Learning from Swaps in a Small Protein Built to Bind a Methyltransferase

The target is ribosomal RNA large subunit methyltransferase H, and the binder is a 64-residue miniprotein.

Target sequence: MPFFMSCSVMLENFINWKIYGVSEQTFQSMKIKIISVTSKKNQFNSEIDRYIKMLPSFMKVEQLELPISKRSKQKAILQNIEEESERILRHIGPSDYLIIMDEHGKQIDTIEFSEWLKRWMDESAQPVLVIGGPDGLGQSIKERANASLSLSSLTYAHSMVPLILAEQLYRAWSILDNQPYHRQ

Starting binder sequence: VPVTAEALRALRDEFLEPFLSEDELRAYDDSLDEVRRRGPHGRASLKLMYFIAKRAAERMRRAQ

The predicted pose of the binder on its target:
Amino acid sequence: MPFFMSCSVMLENFINWKIYGVSEQTFQSMKIKIISVTSKKNQFNSEIDRYIKMLPSFMKVEQLELPISKRSKQKAILQNIEEESERILRHIGPSDYLIIMDEHGKQIDTIEFSEWLKRWMDESAQPVLVIGGPDGLGQSIKERANASLSLSSLTYAHSMVPLILAEQLYRAWSILDNQPYHRQ
Amino acid sequence: VPVTAEALRALRDEFLEPFLSEDELRAYDDSLDEVRRRGPHGRASLKLMYFIAKRAAERMRRAQ
Repeated sequence: MPFFMSCSVMLENFINWKIYGVSEQTFQSMKIKIISVTSKKNQFNSEIDRYIKMLPSFMKVEQLELPISKRSKQKAILQNIEEESERILRHIGPSDYLIIMDEHGKQIDTIEFSEWLKRWMDESAQPVLVIGGPDGLGQSIKERANASLSLSSLTYAHSMVPLILAEQLYRAWSILDNQPYHRQ
Repeated sequence: VPVTAEALRALRDEFLEPFLSEDELRAYDDSLDEVRRRGPHGRASLKLMYFIAKRAAERMRRAQ
């Protein structure tokens, strides 16, 4: 029998199908945080915001810039690192999926990153990507981390890392949405 | 009554196709194949299909 219902009615039926057969977690917004420890406002914030805004509305990405600890002759460098790490940890809930940026972390390509994104969507995860200050990250946050990620064997300027992450998130989404942006 | 892949395919064929590119239709179709395999546990695929369907509906409204 031919189907004559409007697209709006079909979308309502898709939502009702969700109610009967799919958990309400399926349609929760996924929140992604990018946390940087930095002394300066990122010069690339407008470009970072452009990539974030190109993501689908169910992917909410927010940047949080935290100040470096004040360097002084009275503090050991390790104390500064741990102060920065504790400040980061205040923004991380017990169920957040914490990824630290570490040059010795796992290197992945764009396809693998899209698979991480798909897994986060499947699990309704709340990923938090952390970029440490100039002296790195402390042991407390390394022990809490669920994963360590390396962008490249190349060294990037610290201010570029959030931009690269935002671009790679959009590129990973492009792979899942099969958009031309990602074409290999 | 279980979720039917046939209803999601019918939505695609009867309403969405004119408002989606070939690339978008492929993304929808790949996601539908996963939903056939995993049922309601294919959460990422269901999110993607819903987002694509919403996009098509928005394009239909703008064409009025």

Every structure and every verdict on binding below is a computed prediction, and no experiment stands behind any of them.

Round 1 made three swaps in the starting binder: Ala7 to Val and Leu16 to Phe in helix 1, and Ala44 to Ile in helix 3. Together they were predicted to be deleterious, so the starting binder remained the working design. Ala7 and Leu16 had no steady contact with the target. Ala44 did: it sat against the target's Lys118, Met121 and Asp122, and its backbone hydrogen-bonded to Asp122. With the swaps in place, none of the three positions could be placed reliably. The larger isoleucine may have crowded a close-fitting spot, though the other two swaps could share the blame.

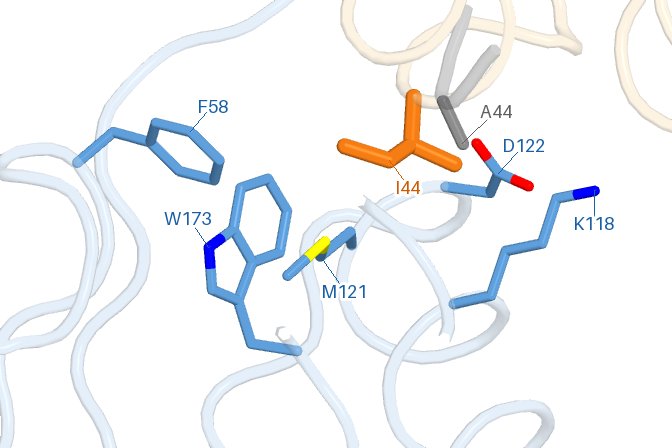
Ala44 to Ile, with the old side chain in gray, the new one in orange and the target's Phe58, Lys118, Met121, Asp122 and Trp173 in blue. Dashes in these pictures mark polar contacts in a single prediction; only those that persist from model to model count as bonds in the text.

Round 2 swapped Ala27 to Thr in helix 2 and Pro40 to Leu in a loop. The pair was predicted to boost binding, and both swaps were carried forward. Ala27 had rested on the target's Asp177; Thr27 made light contact with Leu176, Asp177 and Asn178. Residue 40 only brushed Val22 before and after. Elsewhere, the binder's Tyr50 gained contact with Trp17, while the backbone of Asp23 lost a hydrogen bond to Asn178. Threonine's hydroxyl probably suits this partly polar patch better than alanine's bare methyl, but the pair was not tested separately.

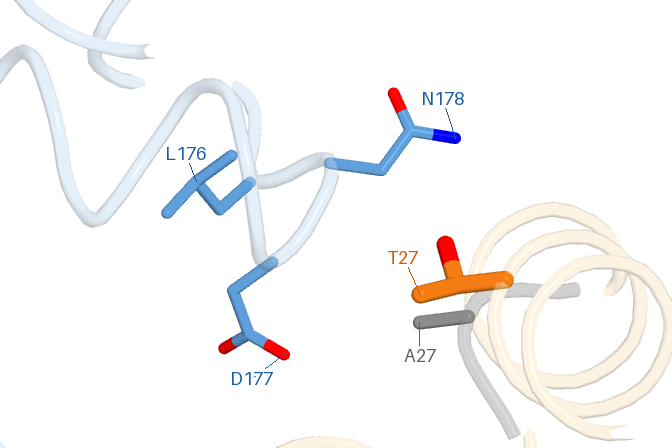
Ala27 to Thr, near the target's Leu176, Asp177 and Asn178.

Round 3 tried Val1 to Ile in the opening loop, Arg38 to Tyr in helix 2 and Arg43 to Tyr in helix 3. The trio was predicted to diminish binding, and the working design stayed as it was. Arg38 had formed a salt bridge with the target's Asp122, despite lying near the like-charged Lys118. Arg43 lay against Asp122, with hydrogen bonds to Asp122 through its backbone and to Ser124. Val1 merely grazed Tyr20. No dependable contacts were modelled for the replacements. A likely reason is that two positive charges facing an acidic residue were given up at once.

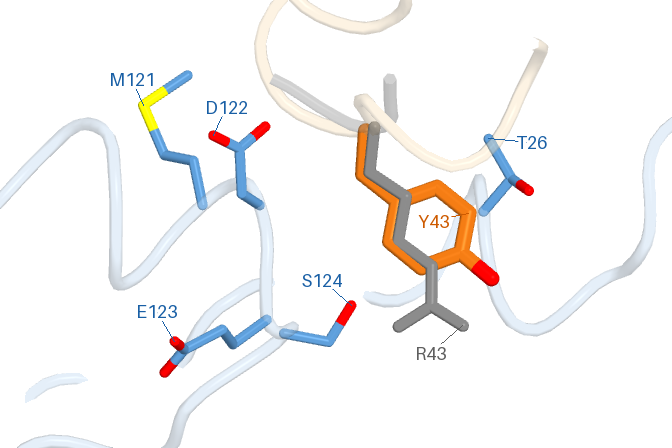
Arg43 to Tyr, beside the target's Thr26, Met121, Asp122, Glu123 and Ser124.

Round 4 changed three helix 3 residues: Leu46 to Ala, Phe51 to Leu and Arg55 to Gln. This combination was predicted to be strongly deleterious and was dropped. Leu46 had covered the target's Thr26, Phe51 had leaned on Pro56 and Trp173, and Arg55 had held a salt bridge with Asp177. None of those contacts could be traced with confidence afterward. Glutamine carries no charge, so it cannot replace the salt bridge, which may explain part of the loss; the round cannot say how much each swap contributed.

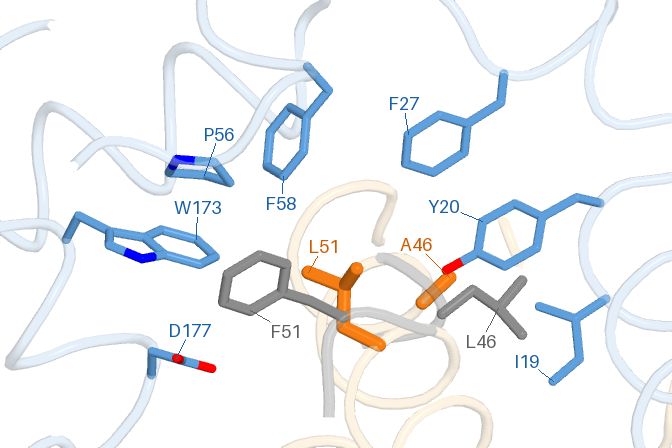
Phe51 to Leu and Leu46 to Ala, among the target's Ile19, Tyr20, Phe27, Pro56, Phe58, Trp173 and Asp177.

Round 5 combined Asp23 to Asn and Ser31 to Asn in helix 2 with Arg43 to Lys in helix 3. The set was predicted to be beneficial, and all three swaps joined the working design. Asp23 had touched the target's Asn178 and paired with Arg183; Asn23 kept only a faint contact with Asn178. Residue 31 had no steady contact either way. Lys43 kept the backbone hydrogen bond to Asp122 and the contact with its side chain, and added Thr26, but the bond to Ser124 was gone. Lysine preserves the positive charge beside Asp122, which plausibly helped. Since several contacts disappeared, the tally alone does not account for the gain.

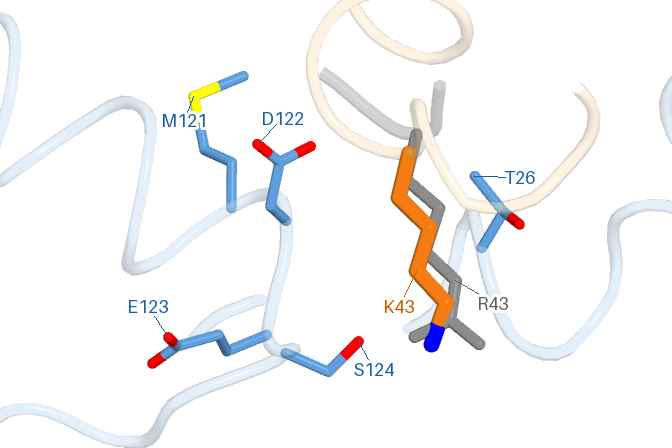
Arg43 to Lys, beside the target's Thr26, Met121, Asp122, Glu123 and Ser124.

Round 6 brought Ala10 to Arg in helix 1, His41 to Lys in a loop and Leu48 to Val in helix 3. These were predicted to boost binding, and all three were kept. Residue 10 had no steady target contact before or after, and residue 41 stayed at the fringe of Asp122. Val48 still sat against the target's Trp173 and Leu176 but let go of Asp177. Thr27 gained contact with Asn178, while Lys47 lost a hydrogen bond to the backbone of Met121. Two added positive charges may favor an acidic stretch of the target, but the contacts do not settle the reason.

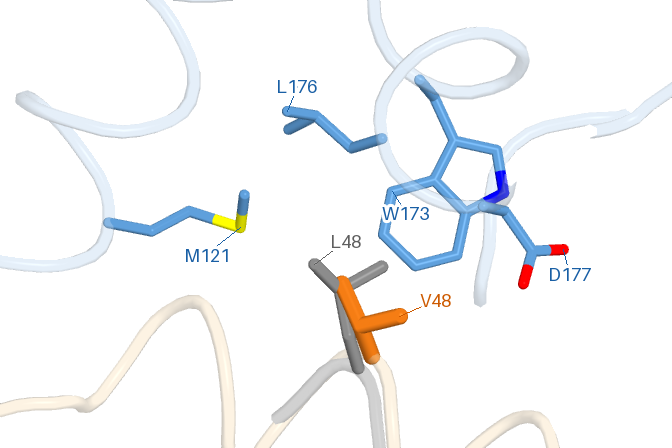
Leu48 to Val, near the target's Met121, Trp173, Leu176 and Asp177.

Round 7 tested Thr4 to Leu in the opening loop, Asn23 to Gln in helix 2 and Lys47 to Phe in helix 3. The three were predicted to be strongly deleterious, and none was kept. Thr4 had hydrogen-bonded to the backbone of the target's Tyr20, and Leu4 only skimmed that residue. Gln23 preserved both of asparagine's hydrogen bonds to Asn178. Lys47 had bonded to the backbone of Thr26 while touching Phe58 and Met121; Phe47 added Phe27 but lost the bond. Two greasy side chains replacing hydrogen-bonding ones is a reasonable suspect, with the share of each unknown.

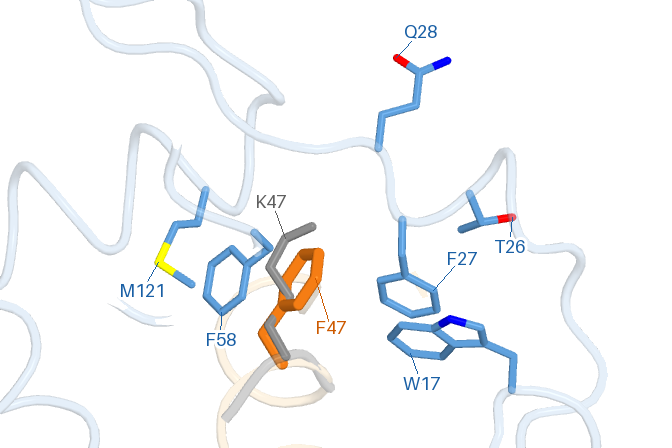
Lys47 to Phe, among the target's Trp17, Thr26, Phe27, Gln28, Phe58 and Met121.

Round 8 paired Leu11 to Ala in helix 1 with Asn31 to Met in helix 2. The pair was predicted to diminish binding sharply, and the working design did not change. The binder's Leu11 had nestled against the target's own Leu11 and Phe14; Ala11 reached only Phe14. The binder's Ala57 also lost its contact with the target's Leu11. Asn31 had little more than a glancing contact with Leu176, and Met31 had none that held. The smaller alanine probably left greasy surface uncovered, though Met31 may have played a part.

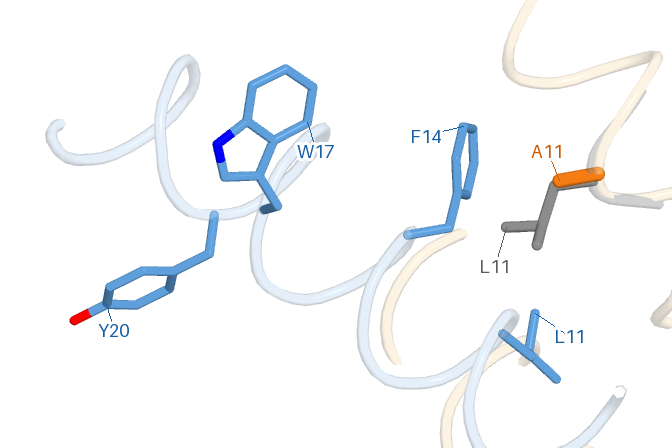
Leu11 to Ala, by the target's Leu11, Phe14, Trp17 and Tyr20.

Round 9 made a single swap, Ala56 to Trp in helix 3. It was predicted to be strongly deleterious, and alanine stayed. Ala56 had only lightly touched the target's Leu11, and no trustworthy position emerged for Trp56. With nothing else changed, the verdict belongs to this swap. The likeliest explanation is size: a bulky indole where only a methyl had been.

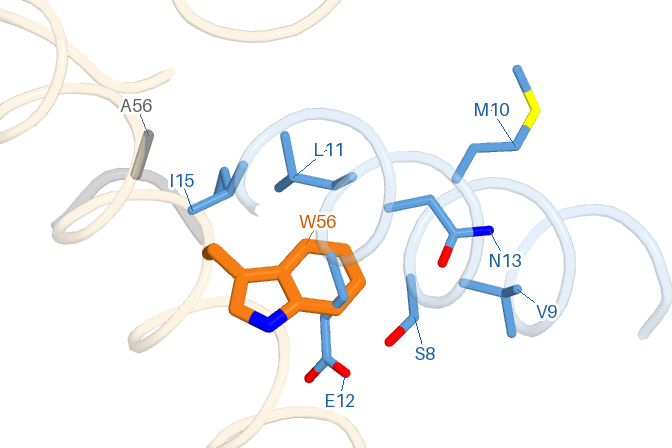
Ala56 to Trp, laid onto the earlier design's pose, with the target's Ser8, Val9, Met10, Leu11, Glu12, Asn13 and Ile15.

Round 10 also made one swap, Phe51 to Ala in helix 3. It was predicted to be beneficial and entered the working design. Phe51 had touched the target's Pro56 and Trp173, whereas Ala51 met only Trp173. Meanwhile, Lys47 gained a hydrogen bond to the backbone of Gln28. Perhaps the large ring was a poor fit here, and a smaller residue eased the surroundings. Shrinking residue 51 is therefore not harmful in itself, which makes it a less obvious culprit for round 4.

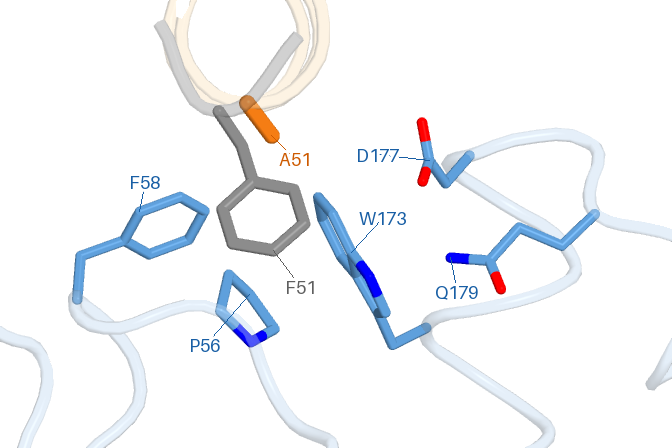
Phe51 to Ala, near the target's Pro56, Phe58, Trp173, Asp177 and Gln179.

Round 11 swapped Tyr50 to Leu and Ala53 to Phe, both in helix 3. Together they were predicted to be strongly deleterious, and both were discarded. Tyr50 had lain against the target's Ile15, Phe27 and Phe58, and Ala53 against Ile15. Neither replacement had a reliable modelled position. Losing an aromatic ring at 50 while adding one at 53 may have upset the fit between neighboring greasy surfaces, but the two effects cannot be separated.

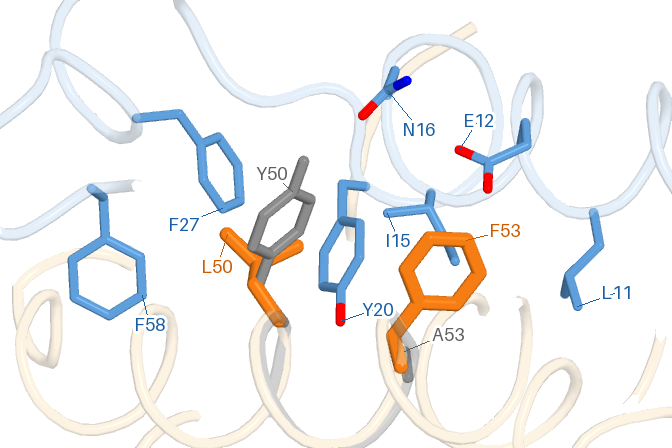
Tyr50 to Leu and Ala53 to Phe, laid onto the earlier design's pose, with the target's Leu11, Glu12, Ile15, Asn16, Tyr20, Phe27 and Phe58.

Round 12 tried Ala57 to Ile in helix 3, alone. It was predicted to be neutral, so the working design kept alanine. Ala57 had met the target's Leu11; Ile57 met Phe14 instead, as the whole binder shifted somewhat and Phe15 lost its own contact with Leu11. One greasy contact seems to have been traded for another, consistent with little net change.

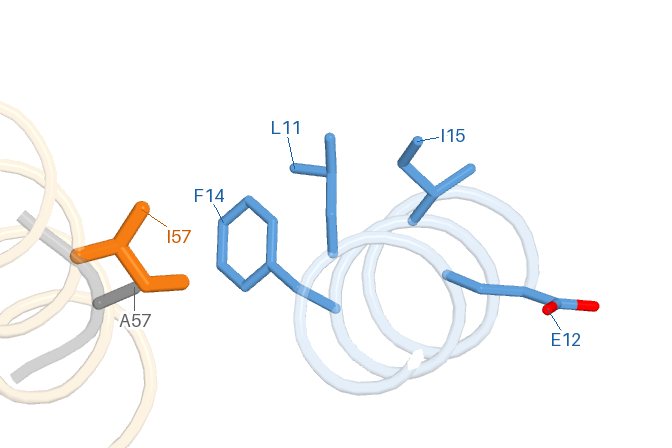
Ala57 to Ile, beside the target's Leu11, Glu12, Phe14 and Ile15.

Round 13 joined Leu11 to His in helix 1, Lys41 to Asn in a loop and Met49 to Gly in helix 3. The trio was predicted to be strongly deleterious and was rejected. His11 still touched the target's Phe14 and even added Leu11, while residue 41 stayed near Asp122 and residue 49 had no steady contact. Other changes cut both ways: Val3 exchanged Val22 for Phe14, and Met60 lost Leu11. The contacts do not explain so large a drop. A more polar residue at 11 is one candidate; glycine's tendency to loosen helices is another.

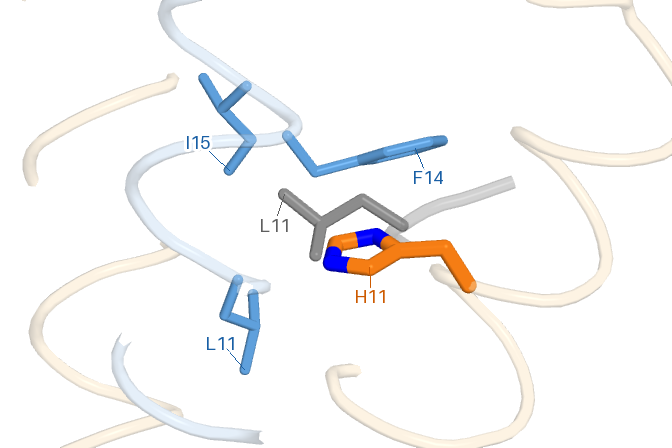
Leu11 to His, with the old binder laid onto the new pose, near the target's Leu11, Phe14 and Ile15.

Round 14 returned to helix 3 with Lys47 to Tyr alone. It was predicted to be neutral, and lysine was retained. Lys47 had hydrogen-bonded to the backbone of Thr26 and Gln28 while touching Phe58 and Met121. Tyr47 kept the bond to Gln28 and both greasy contacts, added Phe27 and lost Thr26. Elsewhere, Glu34 lost its salt bridge with Lys118. Tyrosine can both stack and hydrogen-bond, which may be why it roughly held its own.

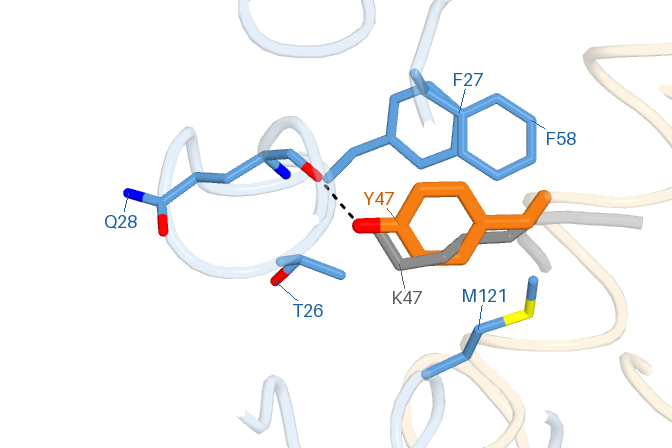
Lys47 to Tyr, among the target's Thr26, Phe27, Gln28, Phe58 and Met121.

Round 15 swapped Glu34 to Phe in helix 2 and Tyr50 to Phe in helix 3. The pair was predicted to diminish binding sharply, and neither swap was adopted. Glu34 had formed a salt bridge with the target's Lys118, and Phe34 barely reached it. Tyr50 had touched Ile15, Phe27 and Phe58; Phe50 met Phe14 instead. Arg38 also lost its salt bridge with Asp122. The loss of paired charges is a plausible cause, though the change at 50 may matter too.

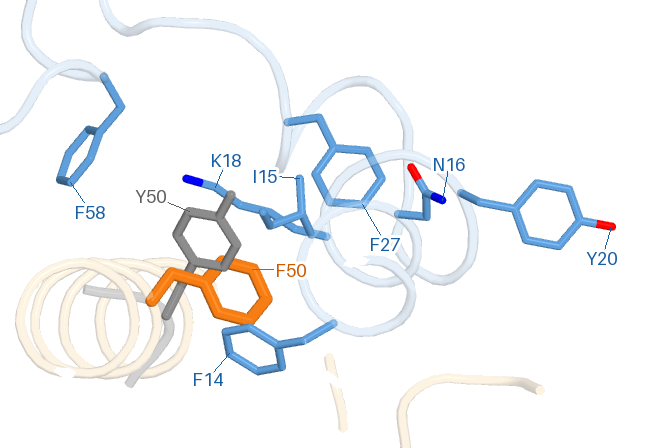
Tyr50 to Phe, near the target's Phe14, Ile15, Asn16, Lys18, Tyr20, Phe27 and Phe58.

The best design overall is the one reached in round 10. It carries Ala10 to Arg, Asp23 to Asn, Ala27 to Thr, Ser31 to Asn, Pro40 to Leu, His41 to Lys, Arg43 to Lys, Leu48 to Val and Phe51 to Ala, and it is predicted to bind far better than the starting binder.

Best binder sequence: VPVTAEALRRLRDEFLEPFLSENELRTYDDNLDEVRRRGLKGKASLKVMYAIAKRAAERMRRAQ

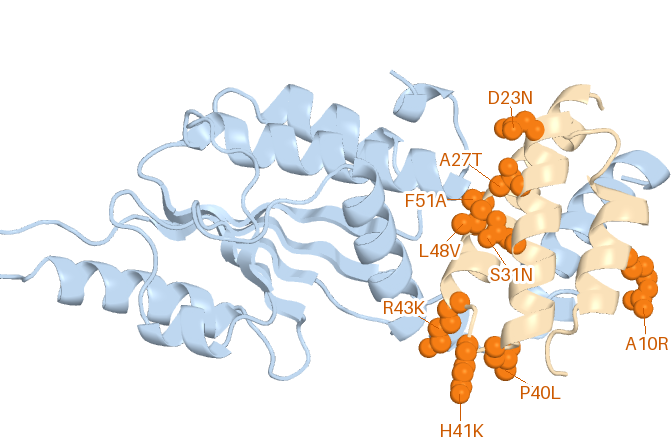
The whole final complex, with the target in pale blue, the binder in pale orange and the side chains that differ from the start as orange spheres.

For this target, the predictions favor a binder whose third helix carries most of the interface, supported by helices 1 and 2. Position 11 seems to want a mid-sized greasy residue such as leucine, and position 50 a tyrosine, though their replacements always came with other swaps. Charge should be matched to charge: Glu34 facing Lys118, Arg38 and a positive residue at 43 near Asp122, and Arg55 facing Asp177. Position 47 favors a side chain that can hydrogen-bond as well as cover greasy surface, with lysine and tyrosine about equal. Asparagine at 23 and threonine at 27 suit the polar edge around Asn178. Valine serves at 48, and alanine at 51 is predicted to beat phenylalanine. Position 57 tolerates alanine or isoleucine. The clearest thing to avoid is tryptophan at 56; bulk at 44 and 53 is also suspect, but less certainly, because those swaps were never tested alone.